Scientist: The starting design is an antibody Fv against a bacterial mRNA interferase toxin of the RelE/StbE family.

Target sequence: MKIFPTSAFKKSFKKLPKEIQKSAIGKDKLFRSDPYSPQIKTHKLKGKLSKFWSYSVSYEYRIVFEFINQQTVIYHDIGTHKVYK

Starting design: VH: EVQLVQSGAEVKKPGASVKVSCKASGYNLTDHMIHWVRQAPGQGLEWIGGIGAMPDFTKYRQKFQGRVTMTADTSTSTVYMELSSLRSEDTAVYYCARQSSSSSSGGNAGTLAVWGQGTLVTVSS VL: DVQVTQSPSSLSASVGDRVTITCRSSQSLLDDDGDTLLSWYLHKPGKAPQLLIYEVSNRASGVPDRFSGSGSGTDFTLTISSLQPEDFATYYCMQDSEEPVTFGQGTKVEIK

Backbone model:
Amino acid sequence: MKIFPTSAFKKSFKKLPKEIQKSAIGKDKLFRSDPYSPQIKTHKLKGKLSKFWSYSVSYEYRIVFEFINQQTVIYHDIGTHKVYK
Amino acid sequence: EVQLVQSGAEVKKPGASVKVSCKASGYNLTDHMIHWVRQAPGQGLEWIGGIGAMPDFTKYRQKFQGRVTMTADTSTSTVYMELSSLRSEDTAVYYCARQSSSSSSGGNAGTLAVWGQGTLVTVSS
Amino acid sequence: DVQVTQSPSSLSASVGDRVTITCRSSQSLLDDDGDTLLSWYLHKPGKAPQLLIYEVSNRASGVPDRFSGSGSGTDFTLTISSLQPEDFATYYCMQDSEEPVTFGQGTKVEIK
Repeated sequence: MKIFPTSAFKKSFKKLPKEIQKSAIGKDKLFRSDPYSPQIKTHKLKGKLSKFWSYSVSYEYRIVFEFINQQTVIYHDIGTHKVYK
Repeated sequence: EVQLVQSGAEVKKPGASVKVSCKASGYNLTDHMIHWVRQAPGQGLEWIGGIGAMPDFTKYRQKFQGRVTMTADTSTSTVYMELSSLRSEDTAVYYCARQSSSSSSGGNAGTLAVWGQGTLVTVSS
Repeated sequence: DVQVTQSPSSLSASVGDRVTITCRSSQSLLDDDGDTLLSWYLHKPGKAPQLLIYEVSNRASGVPDRFSGSGSGTDFTLTISSLQPEDFATYYCMQDSEEPVTFGQGTKVEIK
């Protein structure tokens, strides 16, 4: 699986508290090993965002991503529920 | 309506392979992982493994690693489980089940709410 | 592997009885988000398993009010407040907090 972060994702990641950055790195490793893991609560978004997916990094923080094909993922953003806007 | 419909019963000899199909309808196969669970006569439920179709992903219980192969065909909305080197203790009813997703608190994450009807596989000499 | 152990292995009961089944895990099932991926299933011969309770205490759609779940950490309980004829079955708890997915050994509820 290949994962490509966007410039928006990288910008958002840099602004996160260091503890959340560390959690995101750990959850990224889990996602690469099992993208369907219940531990990260991977799910498809609804409505206008239905081509996007999300998984949990911590209580309120999540990564929004998209499957480009069966081997390639784009990380679009990371943050709180505001990433859905 | 979400449904999982499995292929019919099979009788096999020891050493053979069996391939059970599970056809999904009422949703996009790529949106949910499919798990395989079996029950041997007089035994409890036993998880075999699971398959996701996007991305291509499989996980198998260690006990079955090397004997089980799960595949998905998104064009027919069907997953398959193939078990090789069959033994008499592989006689069981085999179920496919869809993993639920949660988008928020109180969801069905990691639960198996939708099940196929089961496929009896009998391994006998 | 996370072991989940049910008690009792079987029980005999009459229609109208209150039935309690316990499930104990070998480690805490509480995740970092405060969720616990413990579910309960009903299974009758010749039928597919039926989800009763998910995430410890939530009834699945169409499941009667007489079924309830409770517990936390390592100790969980399924309660049937007033047993009905259709409730004679084998009950399983399942955890999916850790790979591999594991089921309890089952509790058979038989008519007395």

How does it sit?

Colleague: All structures and outcomes here are computed predictions, untested by experiment. Numbering is sequential along each chain. Heavy-chain CDR-H2 rests against the target's Ser33 to Tyr36 loop and strand residue Phe67. Heavy-chain Asp31 pairs with target Lys44, while light-chain Asp31, Asp33 and Asp35 form salt bridges with target Lys41. Each round builds on the reference, the best design so far, and only improvements are kept.

Scientist: What comes of heavy-chain Pro55→Trp with light-chain Ser97→Thr?

Colleague: The pair is predicted to bind far worse. The CDR-H2 proline lies against target Met1, Pro35, Tyr36 and Phe67, and the CDR-L3 serine's backbone hydrogen-bonds to target Gln39. The variant cannot be placed reliably. Tryptophan may be too bulky, but the two effects are inseparable.

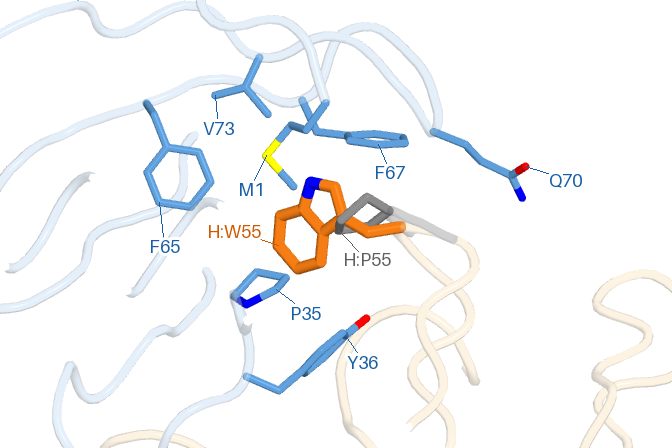
Heavy-chain Pro55→Trp, with the old side chain gray, the new one orange and target residues, including Pro35, Tyr36 and Phe67, blue. These views use one predicted model apiece and draw its polar contacts as dashes; the description keeps to bonds found in a majority of the models.

Scientist: And heavy-chain Phe57→Tyr, in CDR-H2?

Colleague: It is a poorer predicted binder. Phenylalanine covers target Ser33 through Tyr36. Tyrosine adds only a hydroxyl, but its binding geometry is too uncertain to explain the loss.

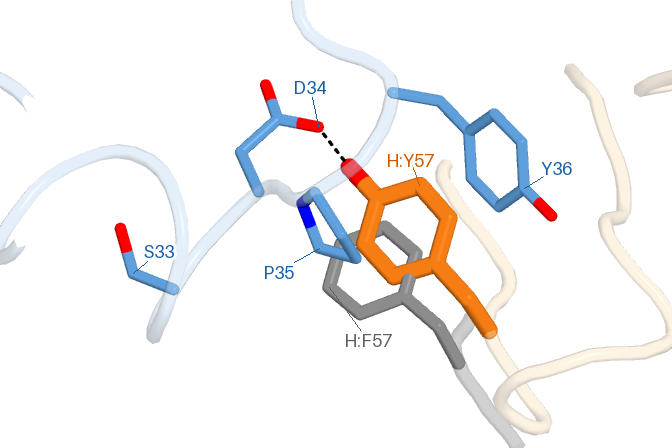
Heavy-chain Phe57→Tyr beside target Ser33 through Tyr36.

Scientist: What about heavy-chain Pro55→Lys with Asp56→Tyr?

Colleague: The predicted effect is strongly negative. In the reference, the proline fills a largely nonpolar patch and the aspartate shares a backbone hydrogen bond with target Gln70. No dependable arrangement emerges for the variant. Burying lysine's charge could be costly, though the tyrosine may also contribute.

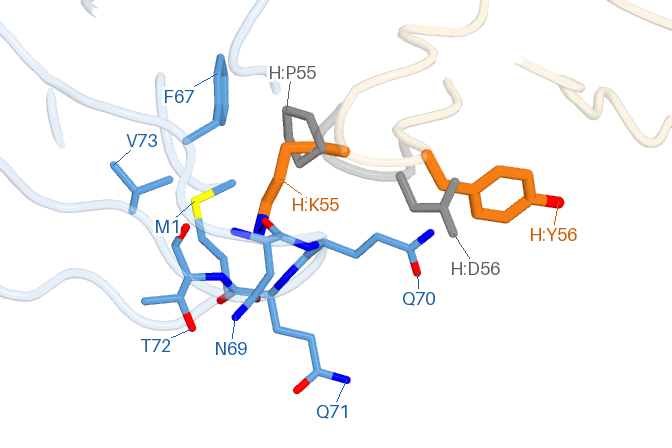
Heavy-chain Pro55→Lys and Asp56→Tyr near target Phe67 and Gln70.

Scientist: How does light-chain Glu99→Trp, in CDR-L3, fare?

Colleague: The modelled interaction gets much stronger, and this becomes the reference. Glutamate sits near the like charge of target Asp34. Tryptophan instead hydrogen-bonds to that aspartate and lies against target Tyr36, Ser37 and Pro38, probably replacing repulsion with a complementary surface. The binder also shifts: light-chain Asp32 gains a salt bridge to target Lys27, while heavy-chain Lys59 loses its bridge to target Asp34.

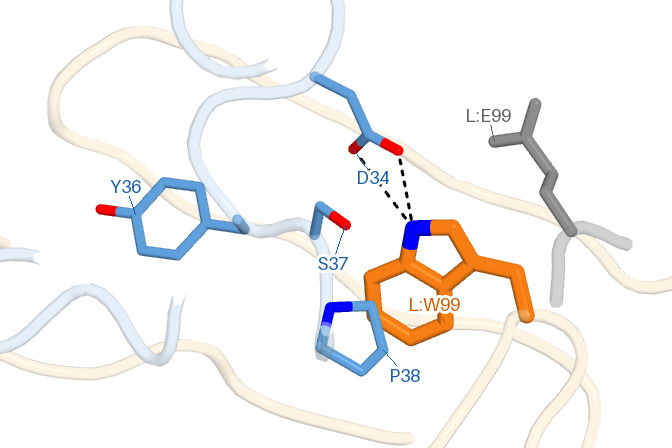
Light-chain Glu99→Trp with target Asp34, Tyr36, Ser37 and Pro38.

Scientist: What does heavy-chain Ala109→Thr do in CDR-H3?

Colleague: Predicted binding is about the same, so alanine stays. Both residues lean on target Lys41, though light-chain Leu37 loses contact with that lysine in the variant.

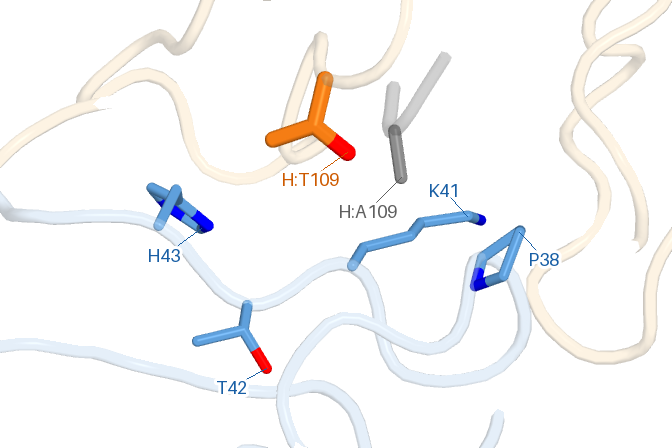
Heavy-chain Ala109→Thr near target Pro38 and Lys41.

Scientist: And heavy-chain Met54→Asn, in CDR-H2?

Colleague: That is predicted to impair binding severely. Asparagine keeps the backbone hydrogen bond to target Tyr36 and the contact with target Phe67, but no longer reaches target Gln70, which also loses a bond to the heavy-chain Asp56 backbone. A short polar side chain probably suits this aromatic surface less than flexible, nonpolar methionine.

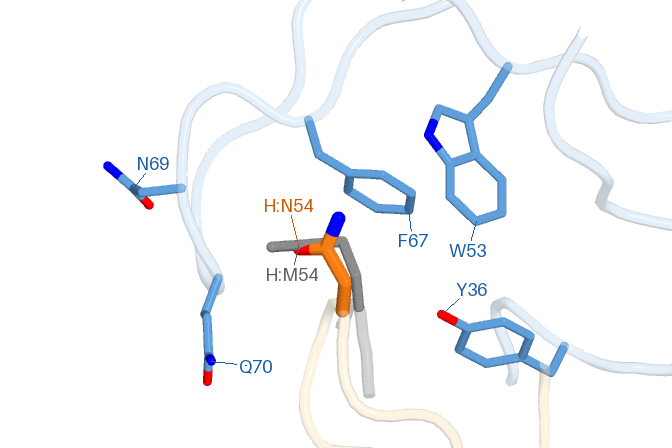
Heavy-chain Met54→Asn among target Tyr36, Trp53, Phe67 and Gln70.

Scientist: How about a round combining light-chain Asp33→Phe and Trp99→Phe?

Colleague: It gives a far poorer predicted binder. In CDR-L1, position 33 trades a salt bridge to target Lys41 and a hydrogen bond to target Ser56 for broader packing. At 99, phenylalanine lacks the ring NH to bond with target Asp34. The lost polar contacts may outweigh the added packing, but neither substitution can be singled out.

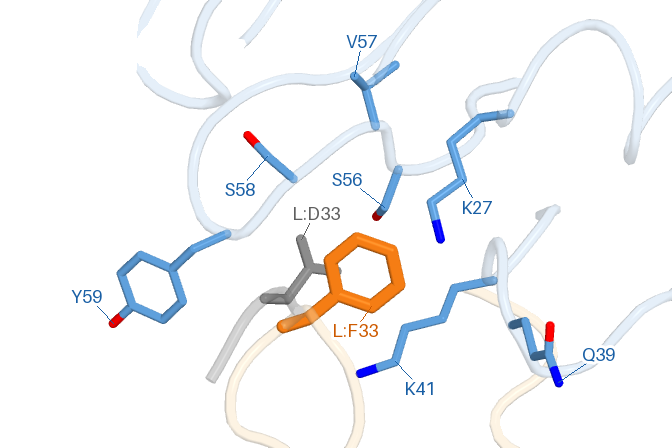
Light-chain Asp33→Phe near target Gln39, Lys41 and Ser56.

Scientist: What of light-chain Asp31→Asn, in CDR-L1?

Colleague: The modelled interaction gets weaker. The salt bridge to target Lys41 dwindles to a glancing contact. Asparagine is similar in size but neutral, which suggests that the charge matters.

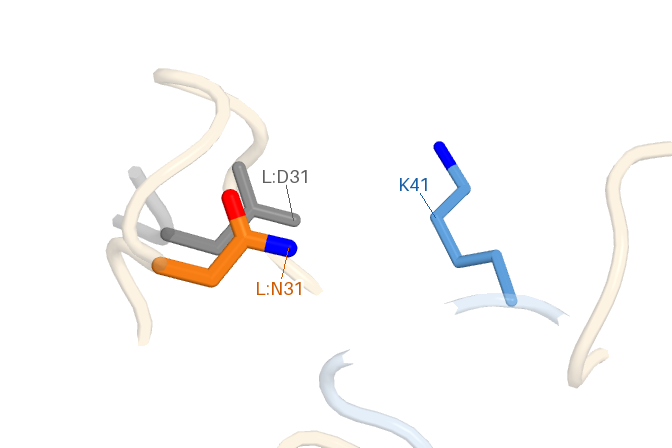
Light-chain Asp31→Asn with target Lys41.

Scientist: And heavy-chain Phe57→Glu?

Colleague: It is predicted to bind far worse. The ring covering target Asp34, Pro35 and Tyr36 is gone, and the variant has no trustworthy placement. Glutamate plausibly sacrifices packing while repelling that aspartate.

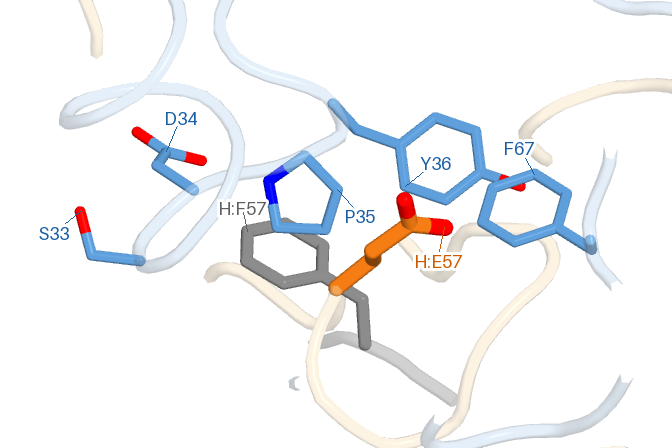
Heavy-chain Phe57→Glu, overlaid on the reference pose, beside target Asp34, Pro35 and Tyr36.

Scientist: What happens with heavy-chain Ser103→Glu, in CDR-H3?

Colleague: The predicted effect is roughly neutral, and serine stays. It has no consistent target contact in the reference, and glutamate only grazes target His43, Leu45 and Tyr84, so the position seems peripheral.

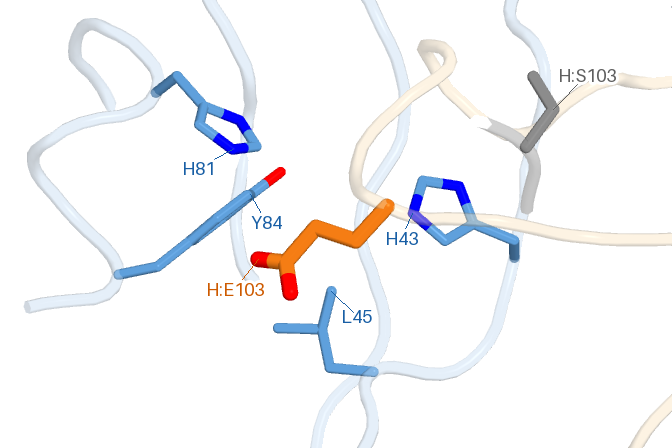
Heavy-chain Ser103→Glu near target His43, Leu45 and Tyr84, with the old binder overlaid on the new pose.

Scientist: How do heavy-chain Pro55→Ile and Phe57→Tyr do together?

Colleague: They are predicted to improve binding, and both enter the reference. Isoleucine keeps proline's contacts with target Pro35 and Phe67 and adds target Tyr36 and Gln70. Tyrosine retains the ring packing and hydrogen-bonds to target Asp34. CDR-H2 gives up some backbone hydrogen bonds, while heavy-chain Met54 reaches target Trp53. Fuller nonpolar packing may explain the gain. Tyrosine alone is unfavorable in the starting design, so its effect may depend on context or be outweighed here.

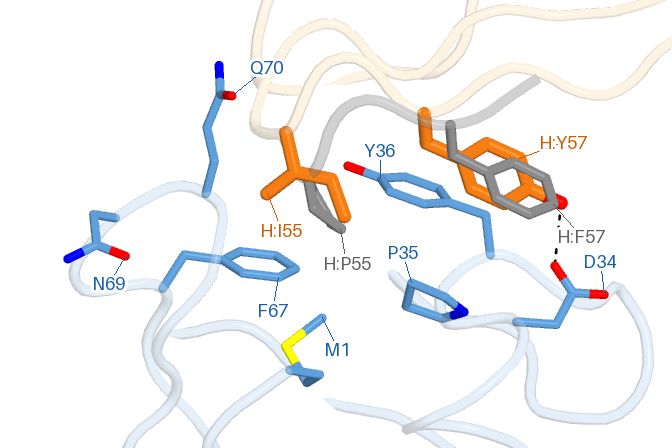
Heavy-chain Pro55→Ile and Phe57→Tyr with target Asp34, Tyr36, Phe67 and Gln70.

Scientist: What about heavy-chain Tyr57→Lys with light-chain Leu37→Gln?

Colleague: The modelled interaction hardly changes in strength, and neither is kept. Lysine still touches target Tyr36 and hydrogen-bonds to the target Ser33 backbone instead of target Asp34. In CDR-L1, glutamine only brushes target Lys41, where leucine packs. A ring at heavy-chain 57 is apparently not essential.

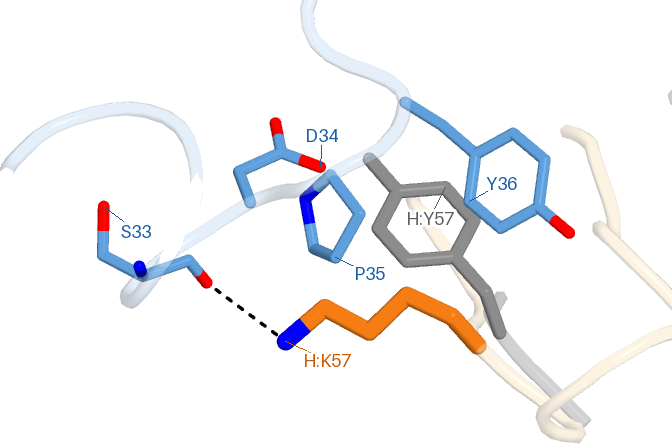
Heavy-chain Tyr57→Lys beside target Ser33 through Tyr36.

Scientist: And heavy-chain Asp31→Leu with Tyr57→Leu?

Colleague: The predicted effect is sharply negative. Leucine can supply neither the CDR-H1 salt bridge to target Lys44 nor tyrosine's hydrogen bond to target Asp34. Either loss might matter, and the new contacts cannot be modelled with confidence.

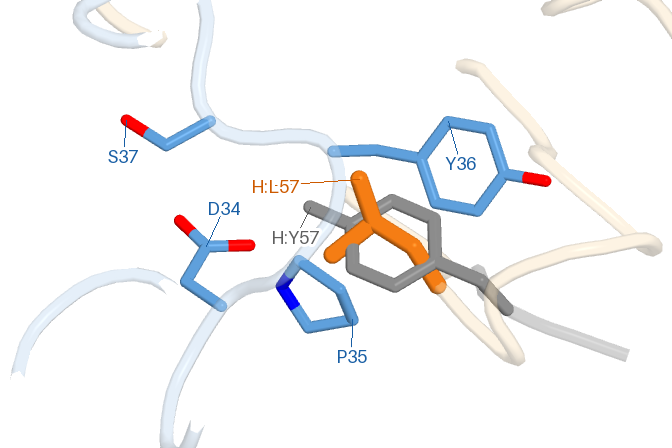
Heavy-chain Tyr57→Leu, overlaid on the reference pose, near target Asp34 through Ser37.

Scientist: How does light-chain Ser97→Leu compare?

Colleague: It is predicted to bind about equally well, so the reference stands. Serine now only skims target Pro38 and Gln39. Leucine hydrogen-bonds to the latter through its backbone, so its larger side chain seems to add little.

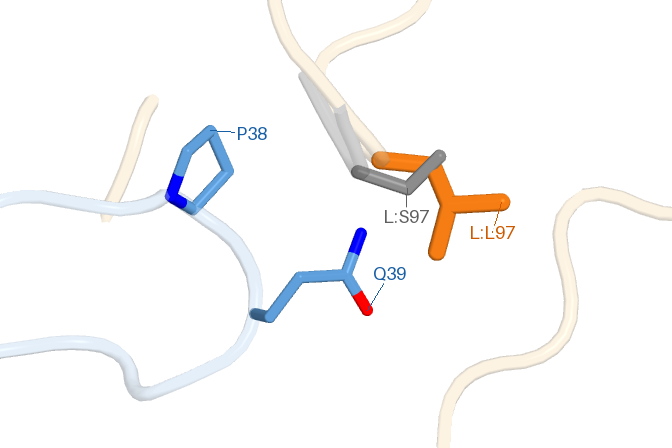
Light-chain Ser97→Leu with target Pro38 and Gln39.

Scientist: What does heavy-chain Asp31→Ile do?

Colleague: The modelled interaction gets much weaker. Isoleucine still rests against target Lys44 but cannot form the salt bridge. As a lone substitution, it suggests that packing cannot replace charge pairing here.

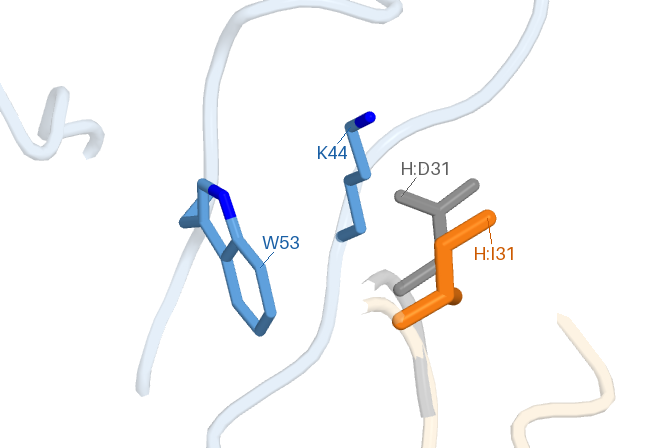
Heavy-chain Asp31→Ile near target Lys44 and Trp53.

Scientist: And a round with heavy-chain Tyr57→Trp and light-chain Asp33→Ser?

Colleague: That is a better predicted binder, and both are carried forward. Tryptophan loses the hydrogen bond to target Asp34 but spans target Ser33 through Tyr36. Serine keeps a bond to the target Tyr59 backbone, giving up a bond to target Ser56 and salt bridges to target Lys41 and Arg62. Wider ring coverage may compensate while other light-chain aspartates hold the lysine, but neither substitution can take sole credit.

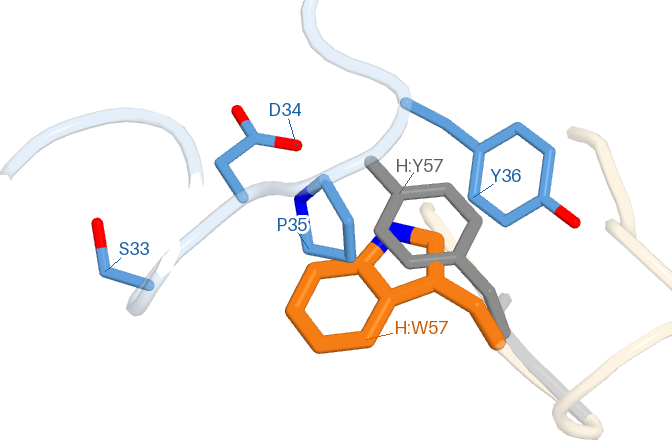
Heavy-chain Tyr57→Trp beside target Ser33 through Tyr36.

Scientist: What about heavy-chain Trp57→Glu with Ser104→Phe?

Colleague: They are predicted to impair binding greatly. Glutamate retains contact with target Pro35 and Tyr36 but puts negative charge near target Asp34. In CDR-H3, position 104 merely swaps a faint contact with target Lys46 for one with target Tyr84. Repulsion and lost coverage are the likelier causes, consistent with the earlier glutamate at 57.

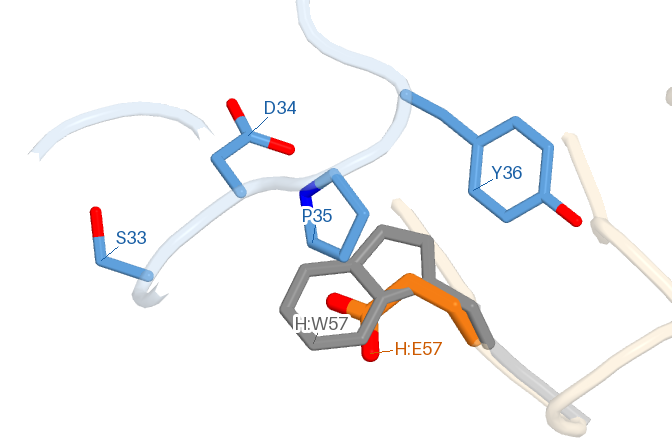
Heavy-chain Trp57→Glu with target Ser33 through Tyr36.

Scientist: Which design is best overall?

Colleague: The one carrying heavy-chain Ile55 and Trp57 with light-chain Ser33 and Trp99. It is predicted to bind far better than the start, with a confidently modelled interface.

Final design: VH: EVQLVQSGAEVKKPGASVKVSCKASGYNLTDHMIHWVRQAPGQGLEWIGGIGAMIDWTKYRQKFQGRVTMTADTSTSTVYMELSSLRSEDTAVYYCARQSSSSSSGGNAGTLAVWGQGTLVTVSS VL: DVQVTQSPSSLSASVGDRVTITCRSSQSLLDDSGDTLLSWYLHKPGKAPQLLIYEVSNRASGVPDRFSGSGSGTDFTLTISSLQPEDFATYYCMQDSEWPVTFGQGTKVEIK

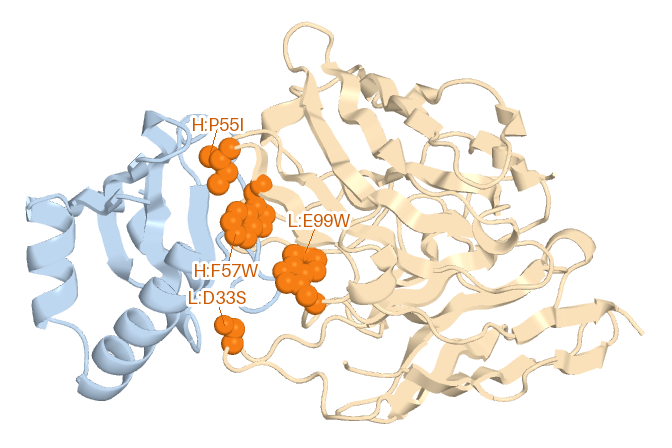
The final complex, with the target pale blue, the binder pale orange and side chains that differ from the start as orange spheres.

Scientist: So what does this target want from a binder?

Colleague: The predictions favor broad packing over the target's Ser33 to Pro38 loop and its Trp53 and Phe67. That comes from nonpolar heavy-chain Met54 and Ile55, a large ring at heavy-chain 57, although lysine is tolerated there in one pairing, and light-chain Trp99, which also donates a hydrogen bond to target Asp34.

They also favor acids facing the target's lysines: heavy-chain Asp31 for Lys44, light-chain Asp31 and Asp35 for Lys41, and light-chain Asp32 for Lys27. A small polar residue appears sufficient at light-chain 33, while the single substitutions at heavy-chain 103 and 109 and light-chain 97 matter little.

They argue against acids near target Asp34, removing the charge from either chain's Asp31, a short polar residue at heavy-chain 54 and, less certainly, very bulky or charged residues at heavy-chain 55.